The surface that this antibody Fv covers is mostly helical, a patch where charged side chains lie among small and aliphatic ones. It belongs to a metal-binding protein from Haloarchaeobius, and the sequence shown may be one domain of that protein.

Target sequence: MRKQELLHVHQLLNLVRRDMETGESVPPDAFAAYDTLGVSPNACNRNKRDHEAAIHRLLAGIETAIEARTEDEPTDPPLVH

Starting Fv: VH: QVQLQESGPGLVKPSETLSLTCTVSGFSVSTSSLHWVRQAPGKGLEWLGVILLARITFYNTPFTSRLTISVDTSKNQFSLKLSSVTAADTAVYYCARERGSLLLHWGQGTLVTVSS VL: EIVLTQSPDFQSVTPKEKVTITCRASQSVSSYLHWYQQKPDQSPKLLIKHASTLQSGIPSRFSGSGSGTDFTLTINSLEAEDAATYYCQQLQYSPFTFGQGTKLEIK

This is the structural model for those sequences.
């Protein structure tokens, strides 16, 4: 993947994170590994490896948040009658 | 219960394309981080690549021109294609599911032999 | 690429003895180093996650330590069933890499 494409993916995933954080049931530490890495989605001067690591950690946090939502959802799921 | 199972031909001729499928159950391929790892006979584990969220791929450097990892969401499967194979590509191939930056769930592995 | 170098490559060990396996990374991987066990004709199994945390269902005789570049897997009082090959792995930076493996045999 070209570096410019990695930057766009990194930026898009931050928008997904922001949307999830305005919702409910995001564990407070879900994105700690991403935040500690310290790679900004706009850091055009960081190399491809840094943005790949950022994307990887950001996705791991998103997966954690999705898993927590399924555990915290209301007791009556819509597909069960 | 999470399960992964590799399938494909056990014998591939040199210069052809090696094609494998991993069929999964207990989770969705569309929201998962899915890896291919191989092991040549008597050798160590070699990471090949990952597909993230059915779309984002990272490949190990020697394989960037030959390797394609893709997802079939309708069948809950993901696949590996390795082009222009040689005897050096003879190995047991594993699919694996990442959770929390860990390769937690592994398939049984399938041996692929590259021979005339 | 981050190279992981294990030591020793091979060790023959008497049951009940302590075994120490090391993994050295060519660059810091912080604590993002994991240990796997592989028995003959089986897929790898996660033993230790994030350098030192024991995976659920793994016997307490297994432990891990280290951070940065130097890591250790310890088996305190080896059992016959621990005969296997052990791998360290980093998942911090792509390409993700494994150590070359350490084979343990039981005398």

All structures and binding effects described here are predicted by computation, and none is measured. The variants form a ranked series in which each step mutates the best design so far, called the reference, and is compared with it. Binder residues carry the prefix VH or VL, and target residues have none. Numbering runs sequentially along each chain and follows no antibody scheme.

## Step 1: VL S94A

VL S94, in CDR-L3, only grazes the target's R49 and E52. With alanine in its place, predicted affinity increases, and the variant becomes the reference. The alanine merely brushes E52, so the contacts do not explain the gain.

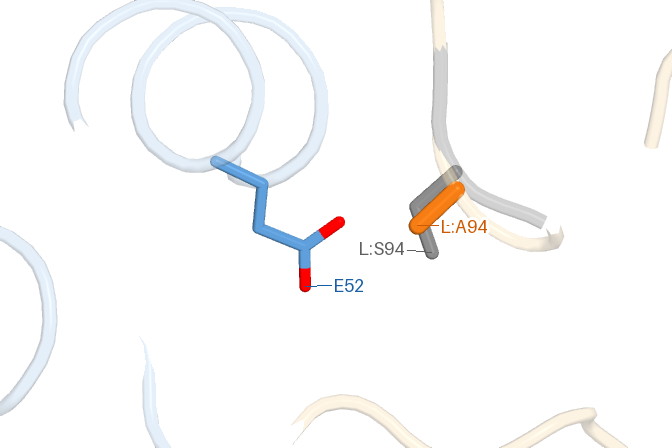
VL S94A beside E52, with the old side chain gray, the new one orange and the target blue. Each close-up shows one of several predicted models, with close polar atoms joined by dashes; some don't hold up in repeat predictions, and the text doesn't count them.

## Step 2: VL F96L

The ring of VL F96, also in CDR-L3, rests against H56. Predicted affinity decreases sharply on mutation to leucine, and the phenylalanine stays. The variant cannot be placed reliably on the target, which suggests that a branched side chain is a poor substitute for a flat ring against histidine.

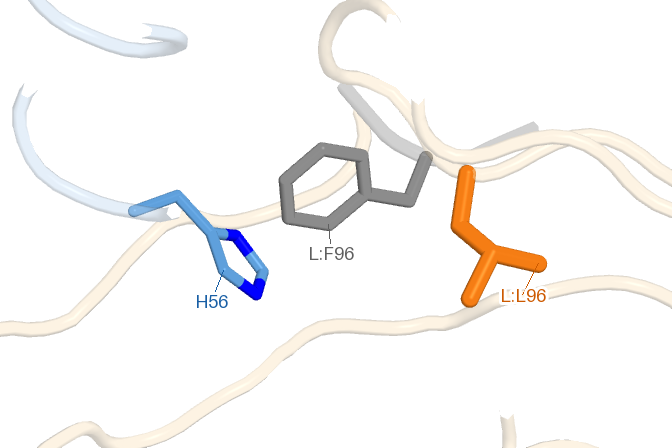
VL F96L beside the target's H56.

## Step 3: VH S32F

Phenylalanine replaces a CDR-H1 serine that lightly touches E63. The result is a large decrease in predicted affinity. The ring packs against E63 and E67, and the Fv shifts, gaining contacts that include VH L53 with L13. These additions may fail to repay the cost of covering charged carboxylates with a nonpolar group.

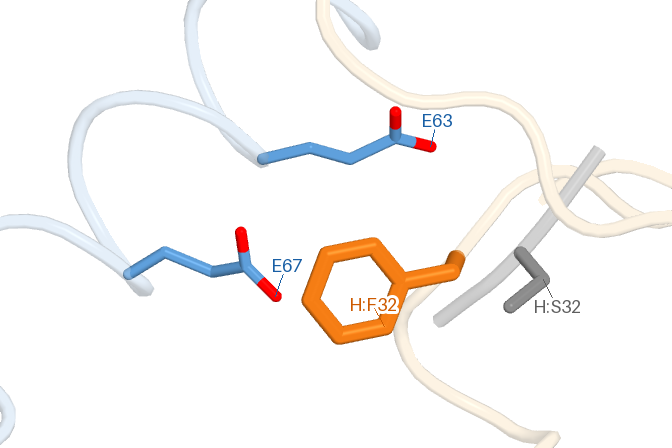
VH S32F with E63 and E67.

## Step 4: VH L52V

In CDR-H2, VH L52 makes a hydrophobic contact with L59. When it is shortened to valine, predicted affinity decreases steeply. No dependable pose emerges, but valine branches closer to the backbone and plausibly lacks the reach for this contact.

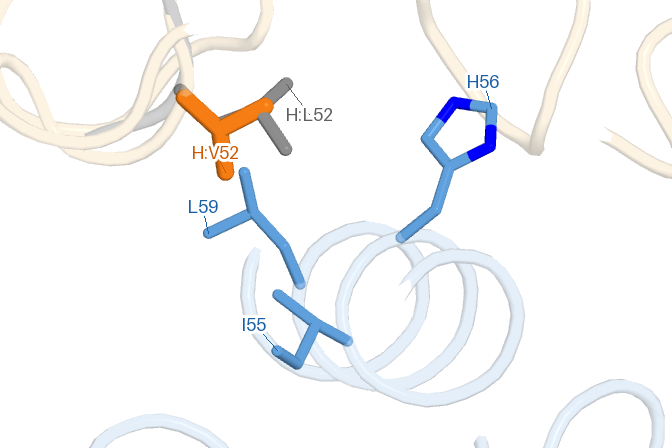
VH L52V near I55, H56 and L59.

## Step 5: VH L52V + VH F58Y + VH E98M + VL Q27W

In the reference, VH L52 meets L59, VH F58 lies against E52, VH E98 both touches and hydrogen-bonds to H56, and VL Q27 hydrogen-bonds to R49. Mutating them together greatly decreases predicted affinity and leaves the binding mode uncertain. The valine is damaging by itself, so the other mutations cannot be judged, although methionine cannot reproduce the hydrogen bonding of a carboxylate.

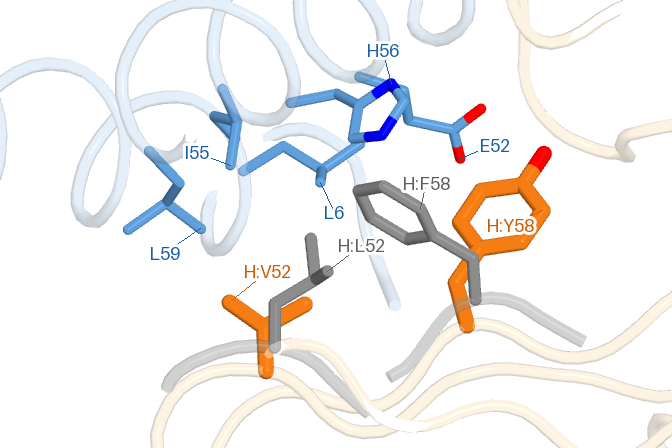
VH F58Y and VH L52V, laid onto the reference pose, with L6, E52, I55, H56 and L59.

## Step 6: VH S101L

VH S101, in CDR-H3, is only just in contact with H56 and A60. Leucine brings a large increase in predicted affinity and is carried forward. It packs against H56, R57 and A60, while VL L91 gives up its contact with H56. The small side chain of A60 probably leaves room on the helix that leucine fills and serine cannot.

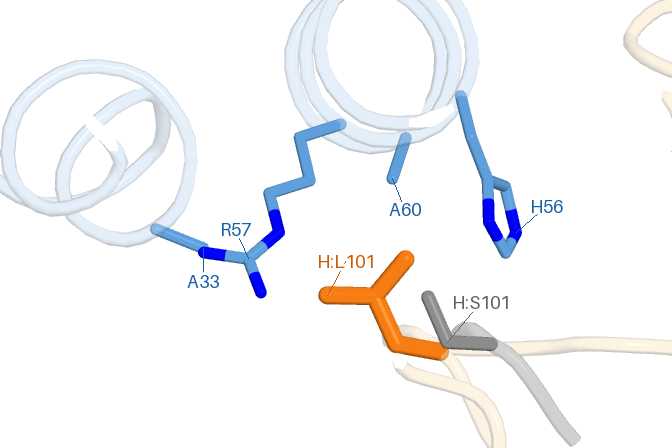
VH S101L among A33, H56, R57 and A60.

## Step 7: VL F96S

Serine takes the place of the CDR-L3 ring that lies on H56. Predicted affinity decreases markedly. The serine finds no lasting partner, the pose moves, and VL Y93 loses a hydrogen bond to D50. The ring therefore seems to help position the loop as well as cover the histidine.

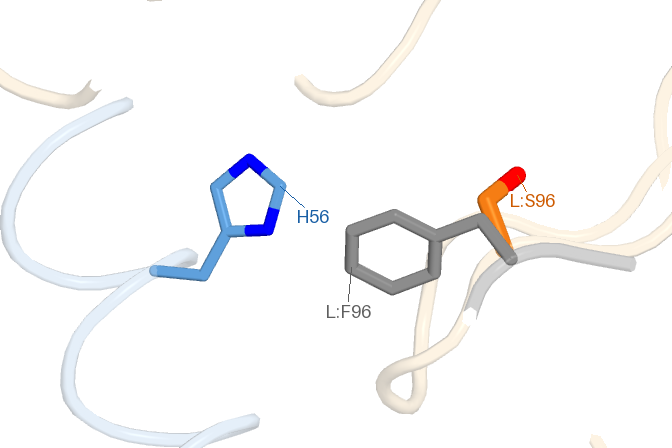
VL F96S next to H56.

## Step 8: VH L53F + VH R99Y + VH L101I + VL Y93F

Before mutation, VH L53 touches L59, I62 and E63, VH R99 forms a salt bridge with E67, and VH L101 covers H56, R57 and A60. VL Y93 lies on R49 and A53 and hydrogen-bonds to D50. Predicted affinity increases, and all four mutations enter the reference.

VH F53 and VL F93 keep the packing partners of their predecessors, though the bond to D50 goes with the hydroxyl. VH I101 packs only on A60, and VH I56 loses contact with L59. VH Y99 spreads across E63, T64 and E67, while the unchanged VH R97 gains a salt bridge to E63. Broader aromatic packing and the new charge pair may outweigh the losses, but no single mutation can be credited.

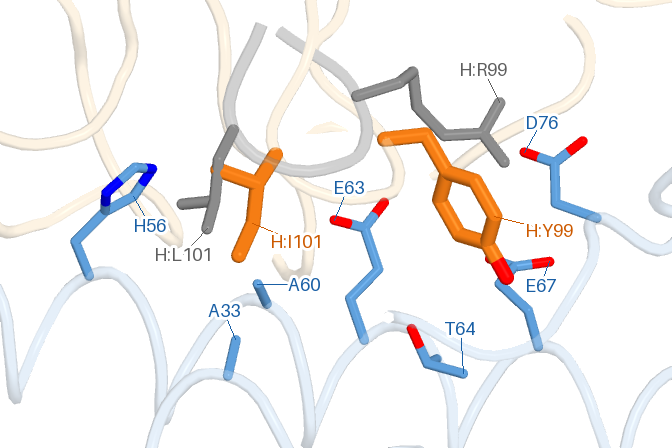
VH L101I and VH R99Y with A33, H56, A60, E63, T64, E67 and D76.

## Step 9: VH L52F + VH R97G + VL Q92P + VL F96V

Here VH L52 contacts H56 and L59, VH R97 pairs with E63 and E67, VL Q92 hydrogen-bonds to R57, and VL F96 sits on H56. The combination produces a severe decrease in predicted affinity, with no trustworthy model of the complex. Loss of the arginine's charge and of the VL ring are both plausible causes, which this step cannot separate from the other changes.

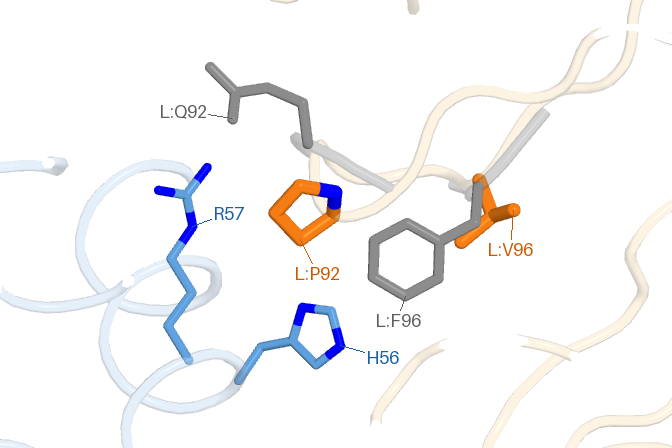
VL Q92P and VL F96V, laid onto the reference pose, with H56 and R57.

## Step 10: VH F53Y

This mutation adds a hydroxyl to the CDR-H2 ring that contacts L59, I62 and E63. Predicted affinity decreases, so phenylalanine is retained. Tyrosine still meets L59 and I62 but no longer packs against E63, perhaps because the ring adjusts to accommodate a polar tip in largely nonpolar surroundings.

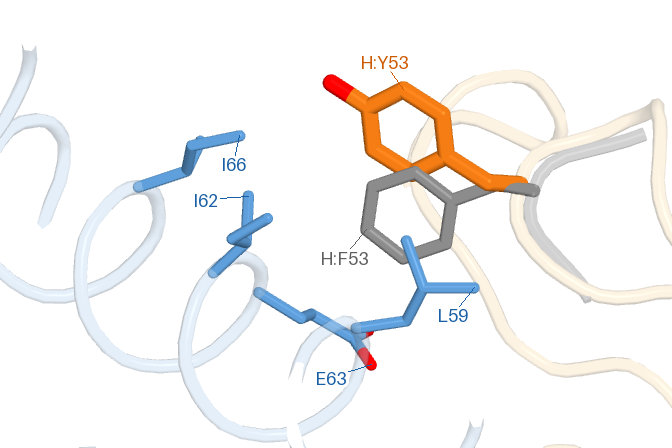
VH F53Y with L59, I62, E63 and I66.

## Step 11: VH I101W

VH I101 rests on A60. With tryptophan there, predicted affinity decreases strongly. The indole keeps the A60 contact and also reaches A33, so lost packing is not an evident cause. Taken with the serine and leucine variants, the result suggests a space suited to a medium-sized aliphatic group.

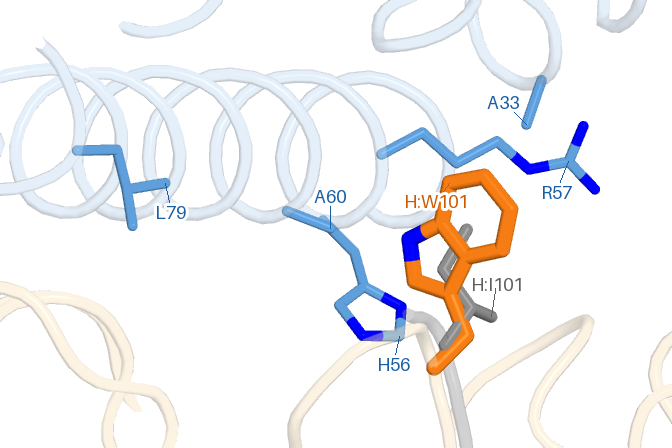
VH I101W among A33, H56, R57, A60 and L79.

## Step 12: VH I56L + VH Y99M + VL S31F + VL F93L

VH I56 touches M1, VH Y99 spans E63, T64 and E67, VL S31 skims H81, and VL F93 covers R49 and A53. Replacing all four leads to a large decrease in predicted affinity. VH L56 still touches M1, but VH M99 misses T64, VL L93 misses A53, and VL F31 has no stable contact. The hydrogen bond from VL Q27 to R49 also disappears. Reduced coverage where the two rings were is a reasonable explanation, though neither change is tested alone.

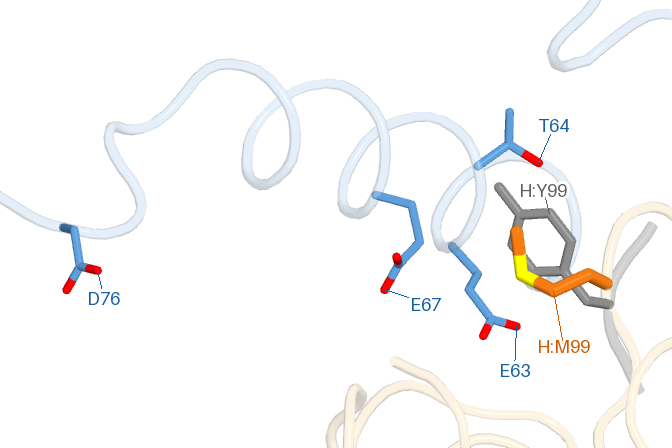
VH Y99M with E63, T64, E67 and D76.

## Step 13: VH F53Q + VH I56M + VH E98V + VH G100M

VH F53 lies on L59, I62 and E63, VH I56 meets M1, and VH E98 packs and hydrogen-bonds at H56, while VH G100 has no regular partner. Predicted affinity decreases heavily, and the variant has no well-defined pose. Losing the ring's hydrophobic packing or the bond to histidine could each contribute, in unknown shares.

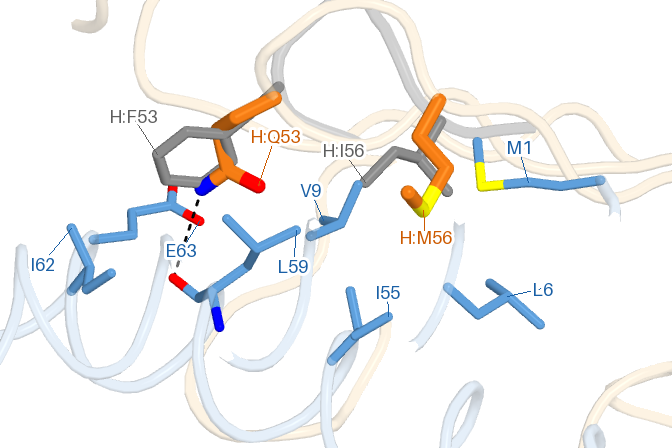
VH I56M and VH F53Q with M1, L6, V9, I55, L59, I62 and E63.

## Step 14: VH I101L + VL S30G + VL Y32F + VL F93Y

The reference places VH I101 on A60, VL Y32 on A33 and R57, and VL F93 on R49 and A53, with VL S30 making no persistent contact. Predicted affinity is essentially unchanged, and the reference stands. Leucine regains H56 and R57, VL Y93 restores the bond to D50, VL F32 keeps the same partners, and the glycine remains unengaged. These conservative exchanges may each be neutral, or their effects may cancel.

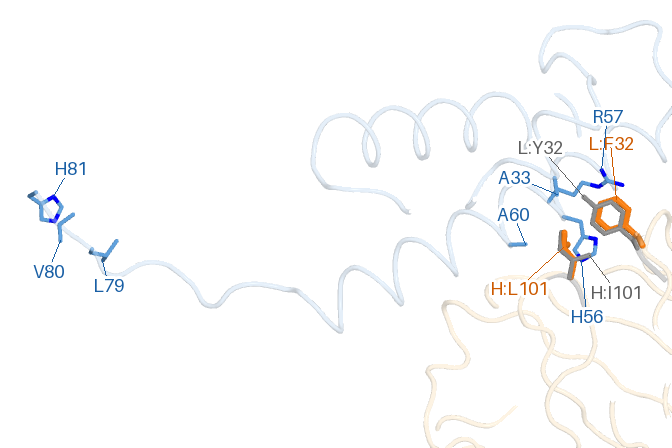
VH I101L and VL Y32F with A33, H56, R57, A60, L79, V80 and H81.

## Step 15: VH R97Y

At the base of CDR-H3, VH R97 forms salt bridges with E63 and E67. Mutation to tyrosine sharply decreases predicted affinity. The tyrosine hydrogen-bonds to E63, but the Fv moves, separating VH T31 from I66 and VH Y99 from E63 and E67. A neutral hydrogen bond apparently cannot replace a positive charge at this acidic stretch of helix.

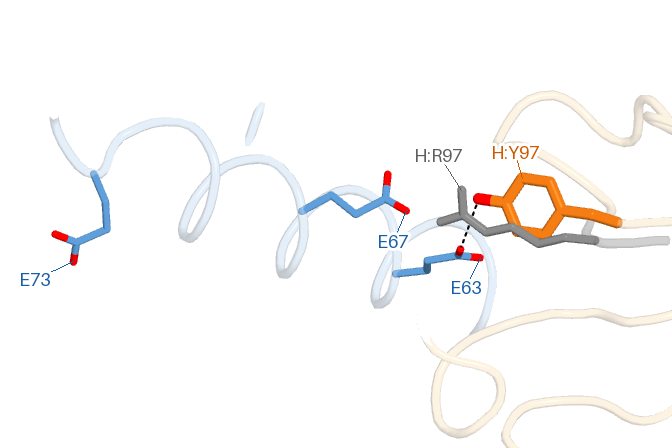
VH R97Y with E63, E67 and E73.

## Step 16: VL S30T

VL S30, in CDR-L1, has no consistent contact with the target. Threonine leaves predicted affinity about the same and is not adopted. It finds no partner either, which probably explains why the added methyl group matters so little.

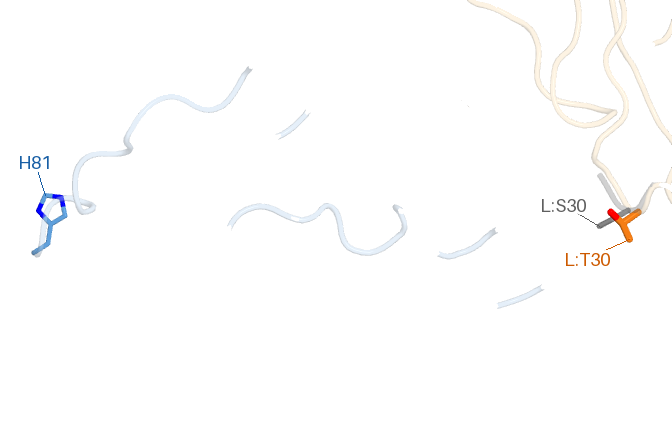
VL S30T and the target's H81.

## Step 17: VL F96L

The ring on H56 is again exchanged for leucine, now in a reference with altered CDR-H2, CDR-H3 and CDR-L3 loops. Predicted affinity decreases greatly. Leucine makes no sustained contact, and a new one between VH I101 and R57 does not compensate. The preference for phenylalanine thus appears to hold in both backgrounds.

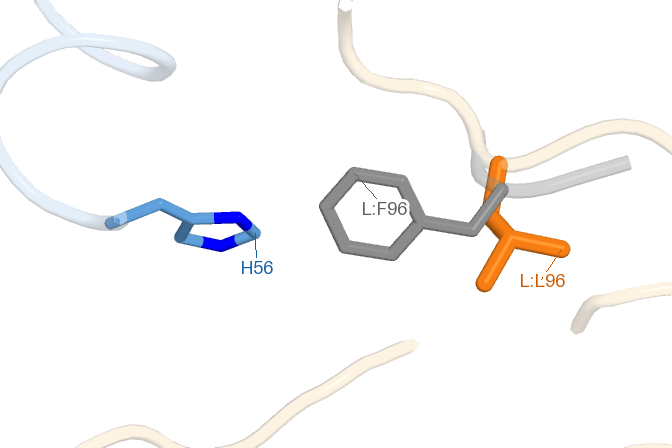
VL F96L shown with H56.

## Step 18: VH G100S

Serine replaces a CDR-H3 glycine that does not steadily engage the target. There is no appreciable change in predicted affinity, and glycine is kept. The serine is likewise unengaged, suggesting that the loop tolerates a small side chain here without profiting from it.

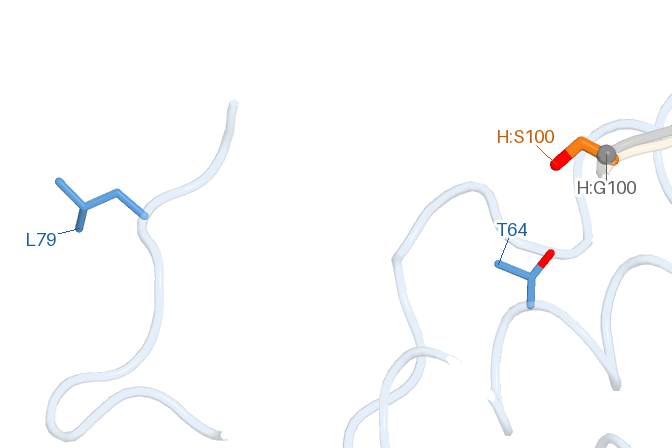
VH G100S with T64 and L79.

## What the target favors

The best design is the reference established in step 8, whose predicted affinity is far above that of the starting Fv. It differs from the start by VH L53F + VH R99Y + VH S101I + VL Y93F + VL S94A.

Final Fv: VH: QVQLQESGPGLVKPSETLSLTCTVSGFSVSTSSLHWVRQAPGKGLEWLGVILFARITFYNTPFTSRLTISVDTSKNQFSLKLSSVTAADTAVYYCAREYGILLLHWGQGTLVTVSS VL: EIVLTQSPDFQSVTPKEKVTITCRASQSVSSYLHWYQQKPDQSPKLLIKHASTLQSGIPSRFSGSGSGTDFTLTINSLEAEDAATYYCQQLQFAPFTFGQGTKLEIK

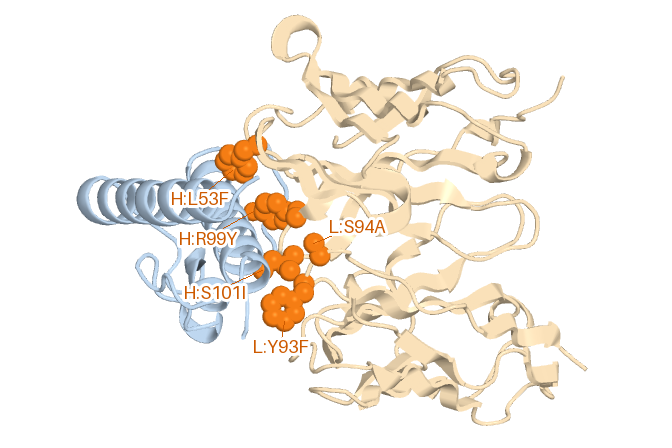
The final complex, with the target pale blue, the binder pale orange and the side chains that differ from the start as orange spheres.

The predictions favor a binder that encloses H56 and covers the nonpolar helix surface beside it. Single mutations support phenylalanine at VL 96 against H56, leucine at VH 52 against H56 and L59, and a medium-sized aliphatic residue at VH 101 over A60. They also favor phenylalanine over tyrosine at VH 53, by L59 and I62, and alanine over serine at VL 94. Further along the helix, E63 and E67 are best served among the variants tried by the positive charge of VH R97.

Other features are supported only by modelled contacts and combined mutations. These include the rings at VH 99, over T64 and the neighboring glutamates, and at VL 93, over R49 and A53. The same holds for the hydrogen bonds of VH E98 with H56, VL Q27 with R49 and VL Q92 with R57.

The predictions tolerate small changes at VL 30 and VH 100. They disfavor shrinking VL F96 or VH L52, removing the charge of VH R97, and placing a bulky ring at VH 32 or VH 101, even when that ring touches more of the target.